# Shaping a minibinder against a bacterial carrier domain

The target is a carrier domain-containing protein from Piscirickettsiaceae, and the sequence used may represent just one domain of it.

Target sequence: MTQSAQTLTDIEAALIECIQDSAGQQGTLTSTSNFVQSGLLDSFAILSLIMQLEQQFAIKFTIDELANTELQTVSGMAQAIADKLAQNASN

The starting design is a 77-residue minibinder: SLRRLVRRLERIVAREIERDPRIREVRILVVGDEVVAGLRAPGRPPYAIGLFRRNGRLIERRKDEDGRVEEREIPDN

Folding the sequences together gives this model.
Amino acid sequence: MTQSAQTLTDIEAALIECIQDSAGQQGTLTSTSNFVQSGLLDSFAILSLIMQLEQQFAIKFTIDELANTELQTVSGMAQAIADKLAQNASN
Amino acid sequence: SLRRLVRRLERIVAREIERDPRIREVRILVVGDEVVAGLRAPGRPPYAIGLFRRNGRLIERRKDEDGRVEEREIPDN
């Protein structure tokens, strides 16, 4: 286990907390569920989640990234955040 | 088309910023057939504006900082 694995776990936990706060209910959210297409969050809630993540992690998503269905899962989005954070740290 | 909705939403967002120059964060997304914008001034919750078509009519949805949502039809020009 490296520092990246612990960082990824922390990012996934933060993401799950944000989604649950936005949904206001304990759905069947798993790390592989597509939280965009599942209907768990409406379009405004998805928007708020993205803005919160960008602020919390000091990162930016592109429109193409947000349209990518592979990034619309907890695990996929957490990995994308971790990759962006790793690139920032290597500078 | 979605391009027309995006352009219309961009004009609406520009007007929001003109009315409140404290707004520093703006994000625009396409979700299905709706285009949505989030707007935030520092230290405040974001609010949102969405545009979509229903039966050929242009509908604007707004979610205020308190989470209240309202819809209205707006001119398609």

The site centers on a helical stretch of the target running from Ser43 to Glu54, which displays the nonpolar side chains of Phe44, Ile46, Leu47, Ile50 and Met51. Beside it lie Asp42, a loop from Lys60 to Asp64, and the helical residues Leu66 and Ala67. The binder meets this surface with four strands.

Every structure and outcome here is computed rather than measured, with effects on binding inferred from how well each modelled interface rates. Each candidate carries two swaps in the binder and is compared with the working design, the best one so far.

## 1. E10I and G38A

The binder's Glu10, in helix 1, has no steady contact with the target, while Gly38, in strand 2, grazes the target's Leu47 and Met51. Together, E10I and G38A bring a large predicted loss. The model cannot place this candidate confidently, so contacts offer no explanation and neither swap can be singled out.

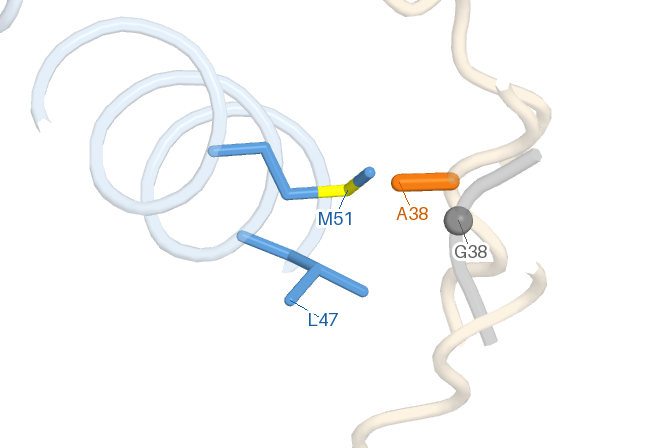
G38A is shown near the target's Leu47 and Met51, with the old side chain gray, the new one orange and target residues blue, as in all close-ups. Each close-up shows one of several predicted models, with close polar atoms joined by dashes; the text goes by what most predictions agree on, which may be fewer bonds.

## 2. L29I and R61Q

Leu29, in strand 1, rests against the target's Leu47 and Leu66. Arg61, in strand 4, hydrogen-bonds to the target's Ser43 and lies against Phe44. With L29I and R61Q, the candidate is a poorer predicted binder, and its position on the target is uncertain. Isoleucine branches closer to the backbone and glutamine is shorter and uncharged, so either could loosen the fit.

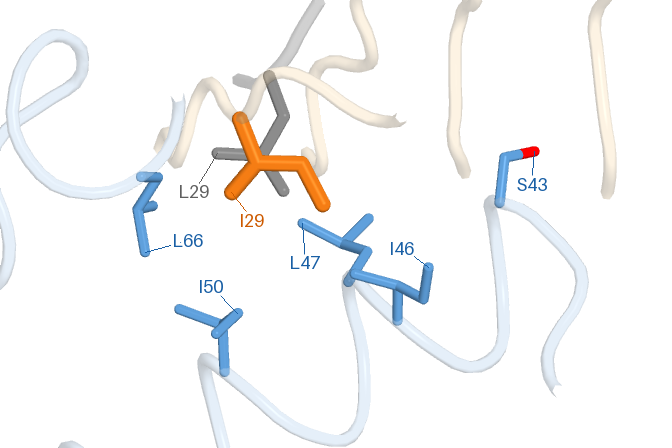
L29I is shown with the target's Ile46, Leu47, Ile50 and Leu66.

## 3. E25M and R61Q

R61Q, at the contact with the target's Ser43 and Phe44, is now paired with E25M, where a strand 1 glutamate only brushes the target's Met51. The pair is expected to hurt badly, and no reliable complex emerges. Two setbacks sharing R61Q suggest that the arginine matters, though neither isolates it.

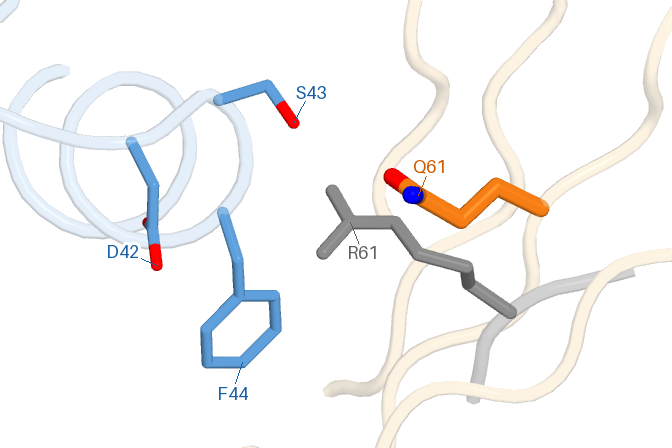
R61Q is shown beside the target's Asp42, Ser43 and Phe44.

## 4. E34F and A48S

E34F replaces a strand 2 glutamate that hydrogen-bonds to the target's Ser43, and A48S replaces a strand 3 alanine that touches the target's Phe44. By the model, this candidate is far less likely to bind. Its placement is unresolved, but a phenyl ring cannot reproduce the glutamate's hydrogen bond, which may be part of the cost.

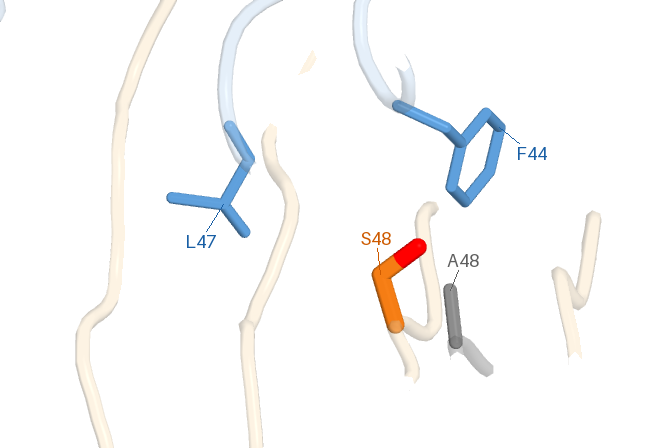
A48S is shown facing the target's Phe44 and Leu47.

## 5. R40Q and A48Q

R40Q alters a strand 2 arginine that hydrogen-bonds to the target's Gln55, while A48Q lengthens the side chain facing the target's Phe44. The combination is predicted to be neutral and is not carried forward.

Gln40 makes only glancing contact with the target's Met51 and Gln55. Gln48 lies against Phe44 and hydrogen-bonds to its backbone and to the target's Ser48, while the binder's Glu25 gains a salt bridge to Lys60. Gains and losses may cancel, but position 48 evidently has room for more than a methyl group.

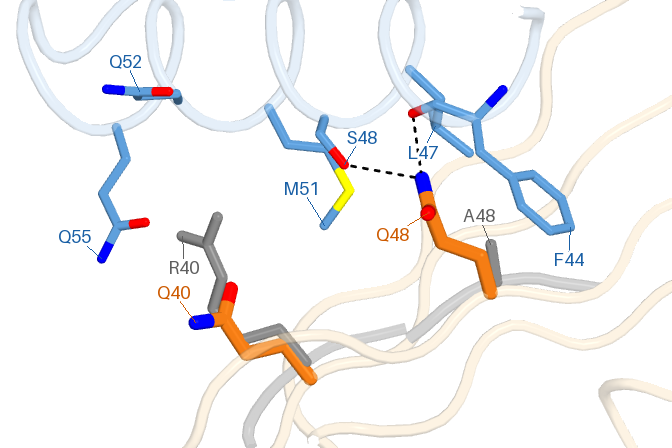
A48Q and R40Q are shown with the target's Phe44, Ser48, Met51 and Gln55.

## 6. V36T and R62Y

The binder's Val36, in strand 2, sits on the target's Phe44 and Leu47, and Arg62, in strand 4, skims Phe44. V36T with R62Y gives a predicted loss, without a dependable binding geometry. Threonine resembles valine in shape but exchanges a methyl for a hydroxyl, which probably suits this oily patch less well.

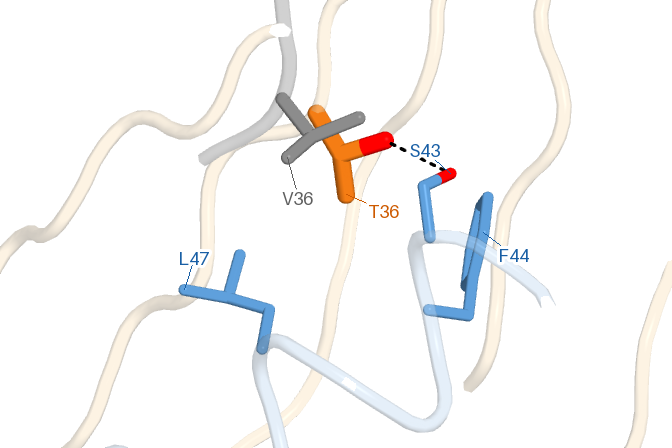
V36T is shown against the target's Ser43, Phe44 and Leu47.

## 7. R8K and E34D

R8K changes a helix 1 residue with no lasting target contact, and E34D shortens the side chain that bonds to the target's Ser43. Although both swaps preserve charge, they are predicted to be deleterious together. The model settles on no clear arrangement. Aspartate, one carbon shorter, may fall short of the serine.

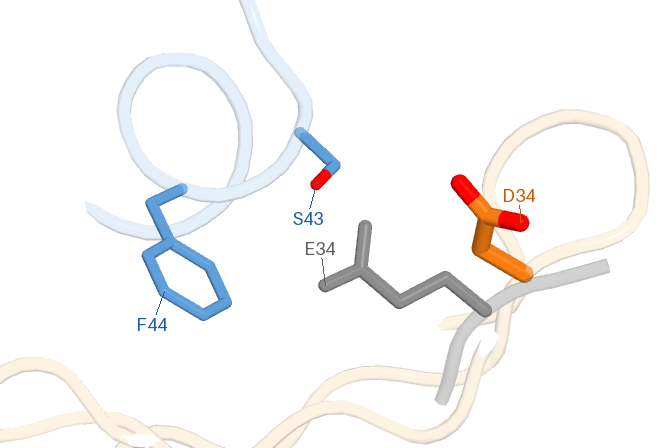
E34D is shown near the target's Ser43 and Phe44.

## 8. E34S and R62H

E34S puts a small hydroxyl side chain in place of the glutamate bonded to the target's Ser43, and R62H alters a marginal contact with Phe44. The result is a much poorer predicted binder that the model cannot dock with confidence. Insufficient reach at position 34 is again plausible, although His62 may contribute.

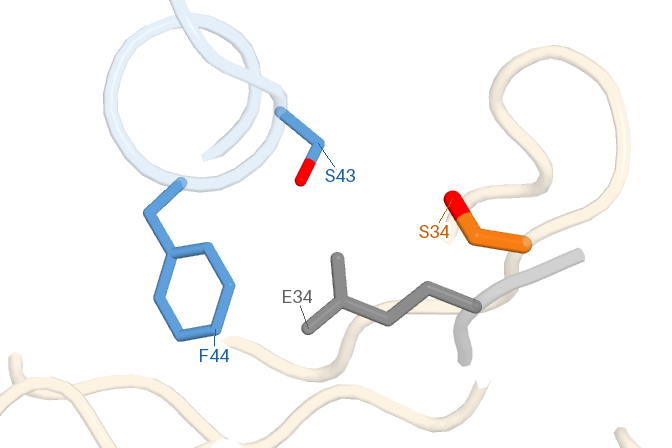
E34S is shown with the target's Ser43 and Phe44.

## 9. E34R and K63R

E34R reverses the charge next to the target's Ser43, while K63R replaces a strand 4 lysine that lies along the target's Phe44. A steep predicted loss follows, with no trustworthy structure of the complex. Two new arginines near the binder's Arg61 could crowd this edge of the interface with bulk and positive charge.

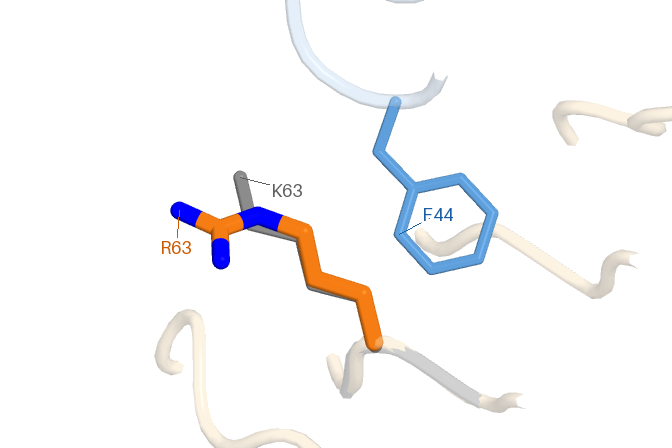
K63R is shown in a superposition of the two designs, beside the target's Phe44.

## 10. L29Q and G38P

L29Q makes the residue resting on the target's Leu47 and Leu66 polar, and G38P replaces the glycine near Leu47 and Met51. These swaps are expected to hurt severely, and the binding mode is left undefined. An amide is a poor substitute for leucine on a nonpolar surface, and proline, lacking a backbone NH, may disrupt the binder's sheet.

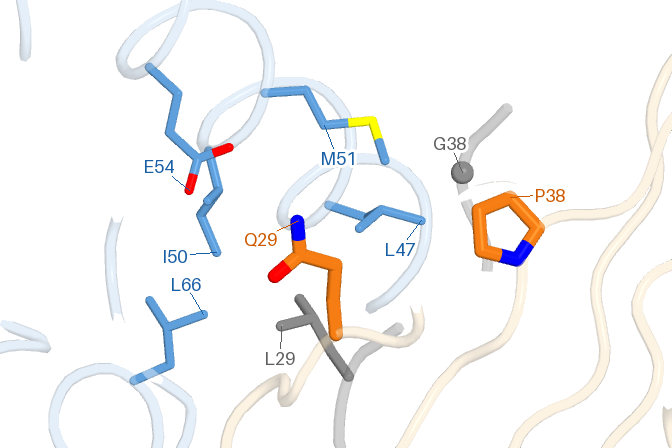
L29Q and G38P are shown with the target's Leu47, Ile50, Met51 and Leu66.

## 11. V30L and A48F

V30L enlarges a strand 1 residue that has no steady target contact, and A48F puts an aromatic ring where alanine touches the target's Phe44. The pair gives a predicted gain, and this candidate becomes the working design.

Leu30 still makes no consistent contact, whereas Phe48 spreads across the target's Phe44, Leu47 and Ser48. The ring probably helps by covering nonpolar surface that alanine cannot reach, though a contribution from Leu30 is not excluded.

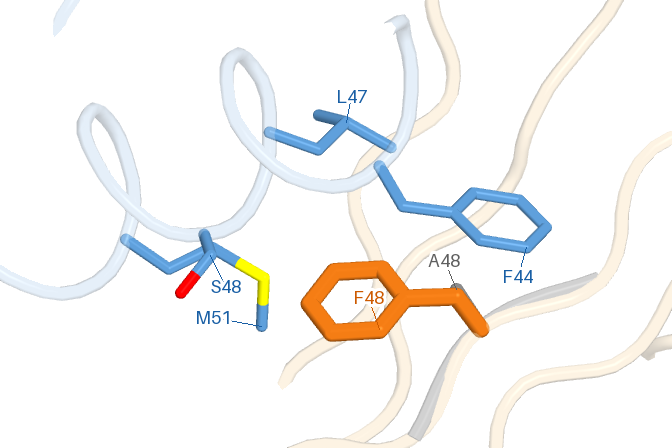
A48F is shown with the target's Phe44, Leu47, Ser48 and Met51.

## 12. A37K and R61V

Ala37, in strand 2, just reaches the target's Leu47. Arg61 now forms a salt bridge with the target's Asp42 as well as contacting Ser43 and Phe44. A37K and R61V together are predicted to be strongly deleterious, and the complex is no longer well defined. Valine can make neither of the arginine's polar interactions, a likely cost, though the new lysine may also interfere.

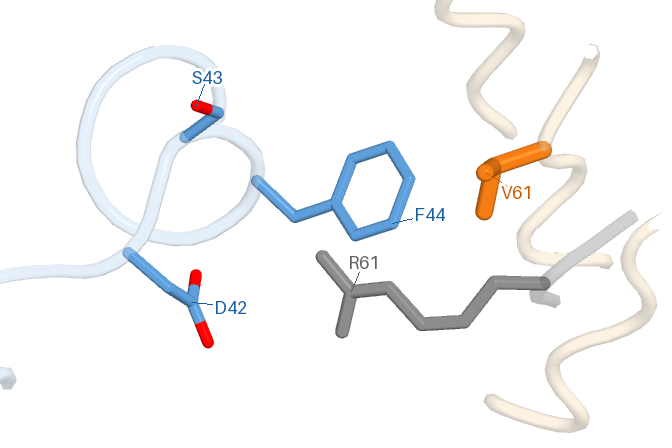
R61V is shown beside the target's Asp42, Ser43 and Phe44.

## 13. V31I and G38N

V31I adds a carbon to a strand 1 residue lying on the target's Ser43 and Ile46. G38N supplies a side chain where glycine hardly meets the target's Leu47 and Met51. This candidate is far more likely to bind, by the model, and takes over as the working design.

Ile31 fits against the target's Ile46 and Leu47, and Asn38 against Leu47 and Met51. The binder's Val6 and Leu29 also reach the target's Ile63, and Leu29 picks up Ile50, while Glu25 loses contact with Met51 and Phe48 with Ser48. The binder appears to settle into broader nonpolar contact, but the credit cannot be divided between the swaps.

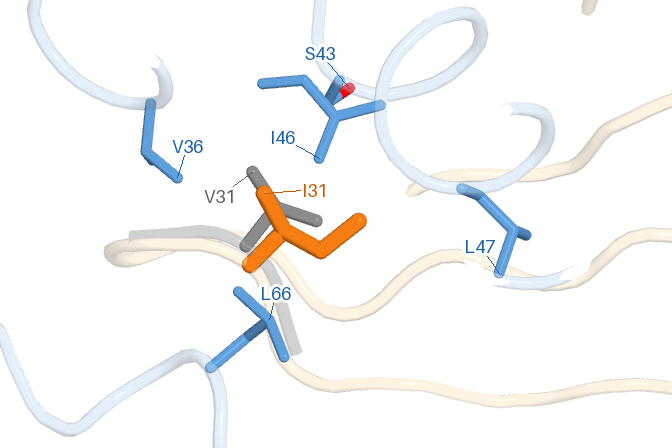
V31I is shown in a superposition of the two designs, with the target's Ser43, Ile46, Leu47 and Leu66.

## 14. I17L and P45N

I17L lies in helix 1 and P45N in a loop, and neither original residue steadily touches the target. Predicted binding is essentially unchanged, so the working design stays. Both new residues also remain clear of the target, which likely explains the indifference.

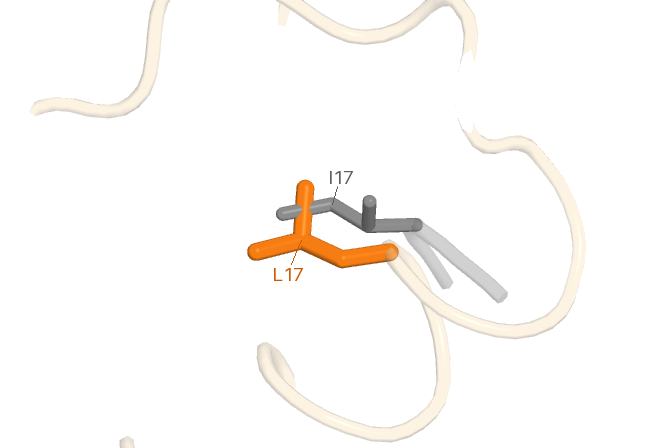
I17L is shown with no target residue near enough to draw.

## 15. R27T and E34H

Arg27, in strand 1, lies on the target's Met51, forms a salt bridge with Glu54 and hydrogen-bonds to the backbone of Phe61, although it sits near the like charge of Lys60. Glu34 bonds to the target's Ser43. R27T with E34H makes a poorer predicted binder.

Thr27 keeps only the Met51 contact. His34 touches and hydrogen-bonds to Ser43, but the binder's Arg61 loses its own bond to that serine. New contacts, including a backbone hydrogen bond from Leu30 to the target's Ala67, apparently fail to make up for the lost polar anchors.

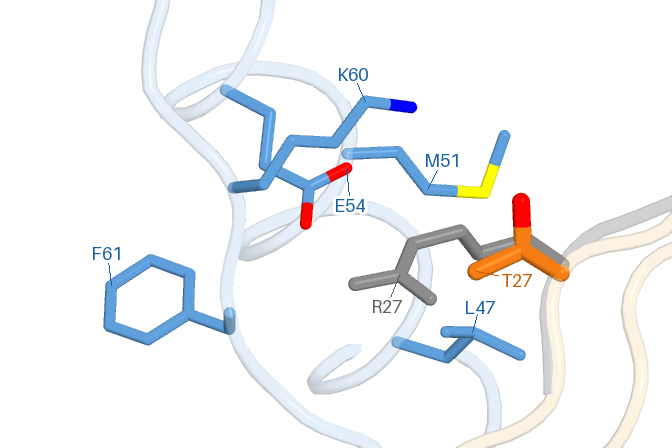
R27T is shown with the target's Met51, Glu54, Lys60 and Phe61.

## 16. I31R and N38D

I31R and N38D introduce charges where the binder's Ile31 meets the target's Ile46 and Leu47, and its Asn38 meets Leu47 and Met51. The predicted loss is large, and the model finds no convincing fit. Burying charged groups against nonpolar side chains costs them their hydration, which could penalize either swap.

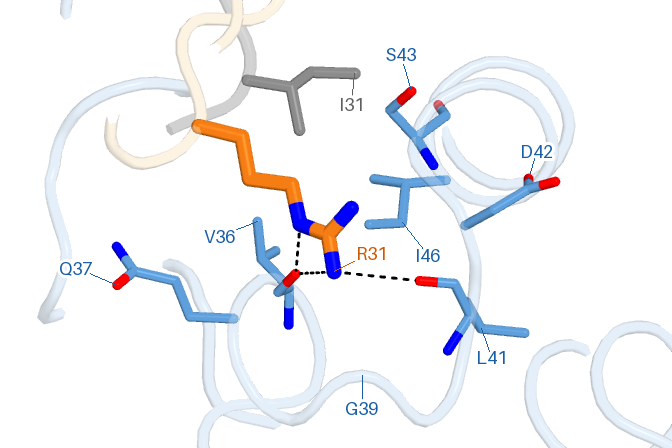
I31R is shown near the target's Val36, Asp42, Ser43 and Ile46.

## 17. E34T and F48W

E34T shortens the binder's link to the target's Ser43, and F48W enlarges the ring lying on Phe44 and Leu47. The candidate is much less likely to bind, by the model, and its orientation is uncertain. Tryptophan may be too bulky, but every candidate altering Glu34 has fared worse, so threonine could equally be responsible.

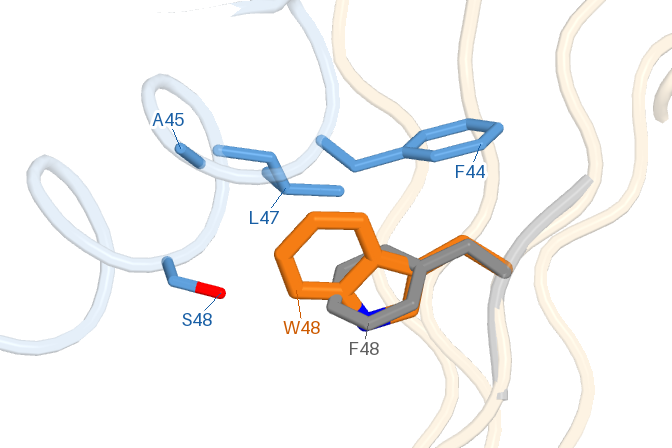
F48W is shown in a superposition of the two designs, with the target's Phe44, Ala45, Leu47 and Ser48.

## The overall best design

Candidate 13 is the best overall, carrying V30L, V31I, G38N and A48F. It is a far better predicted binder than the starting design, with a confidently modelled interface.

Final sequence: SLRRLVRRLERIVAREIERDPRIREVRILLIGDEVVANLRAPGRPPYFIGLFRRNGRLIERRKDEDGRVEEREIPDN

In this complex, the binder's Leu30 makes a backbone-to-backbone hydrogen bond with the target's Ile63 and touches Asp64, while its Val6, Ile28 and Leu29 gather around Ile63.

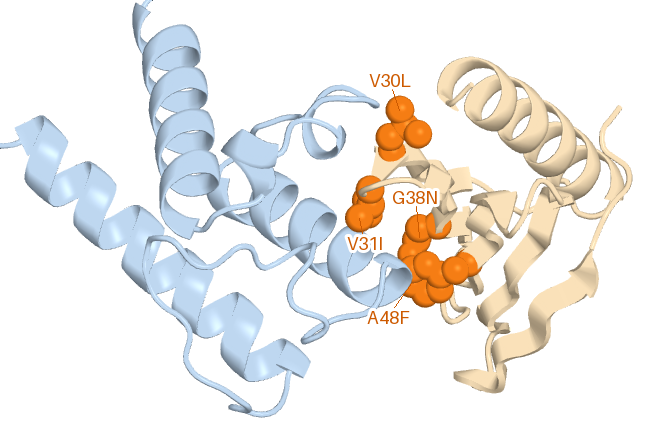
The whole final complex is shown with the target pale blue, the binder pale orange and the side chains that differ from the start as orange spheres.

## What this target wants from a binder

The predictions favor close, uncharged coverage of the target's Phe44, Ile46, Leu47, Ile50, Met51 and Ile63. In the binder, that means aliphatic side chains at Leu29, Ile31 and Val36, an aromatic ring at Phe48, and a compact neutral amide at Asn38.

Around this core, they favor long polar side chains. The binder's Arg27 reaches the target's Glu54 and Phe61 backbone, Glu34 bonds to Ser43, and Arg61 bridges Asp42 and Ser43. The target's Phe44 is further covered by the binder's Arg61 and Lys63.

The predictions argue against shortening or replacing these polar anchors, placing charges at binder positions 31 and 38, making positions 29 and 36 polar, or putting proline in strand 2. Even conservative swaps deserve caution at the interface. Because all swaps come in pairs, each preference for an individual position remains an inference.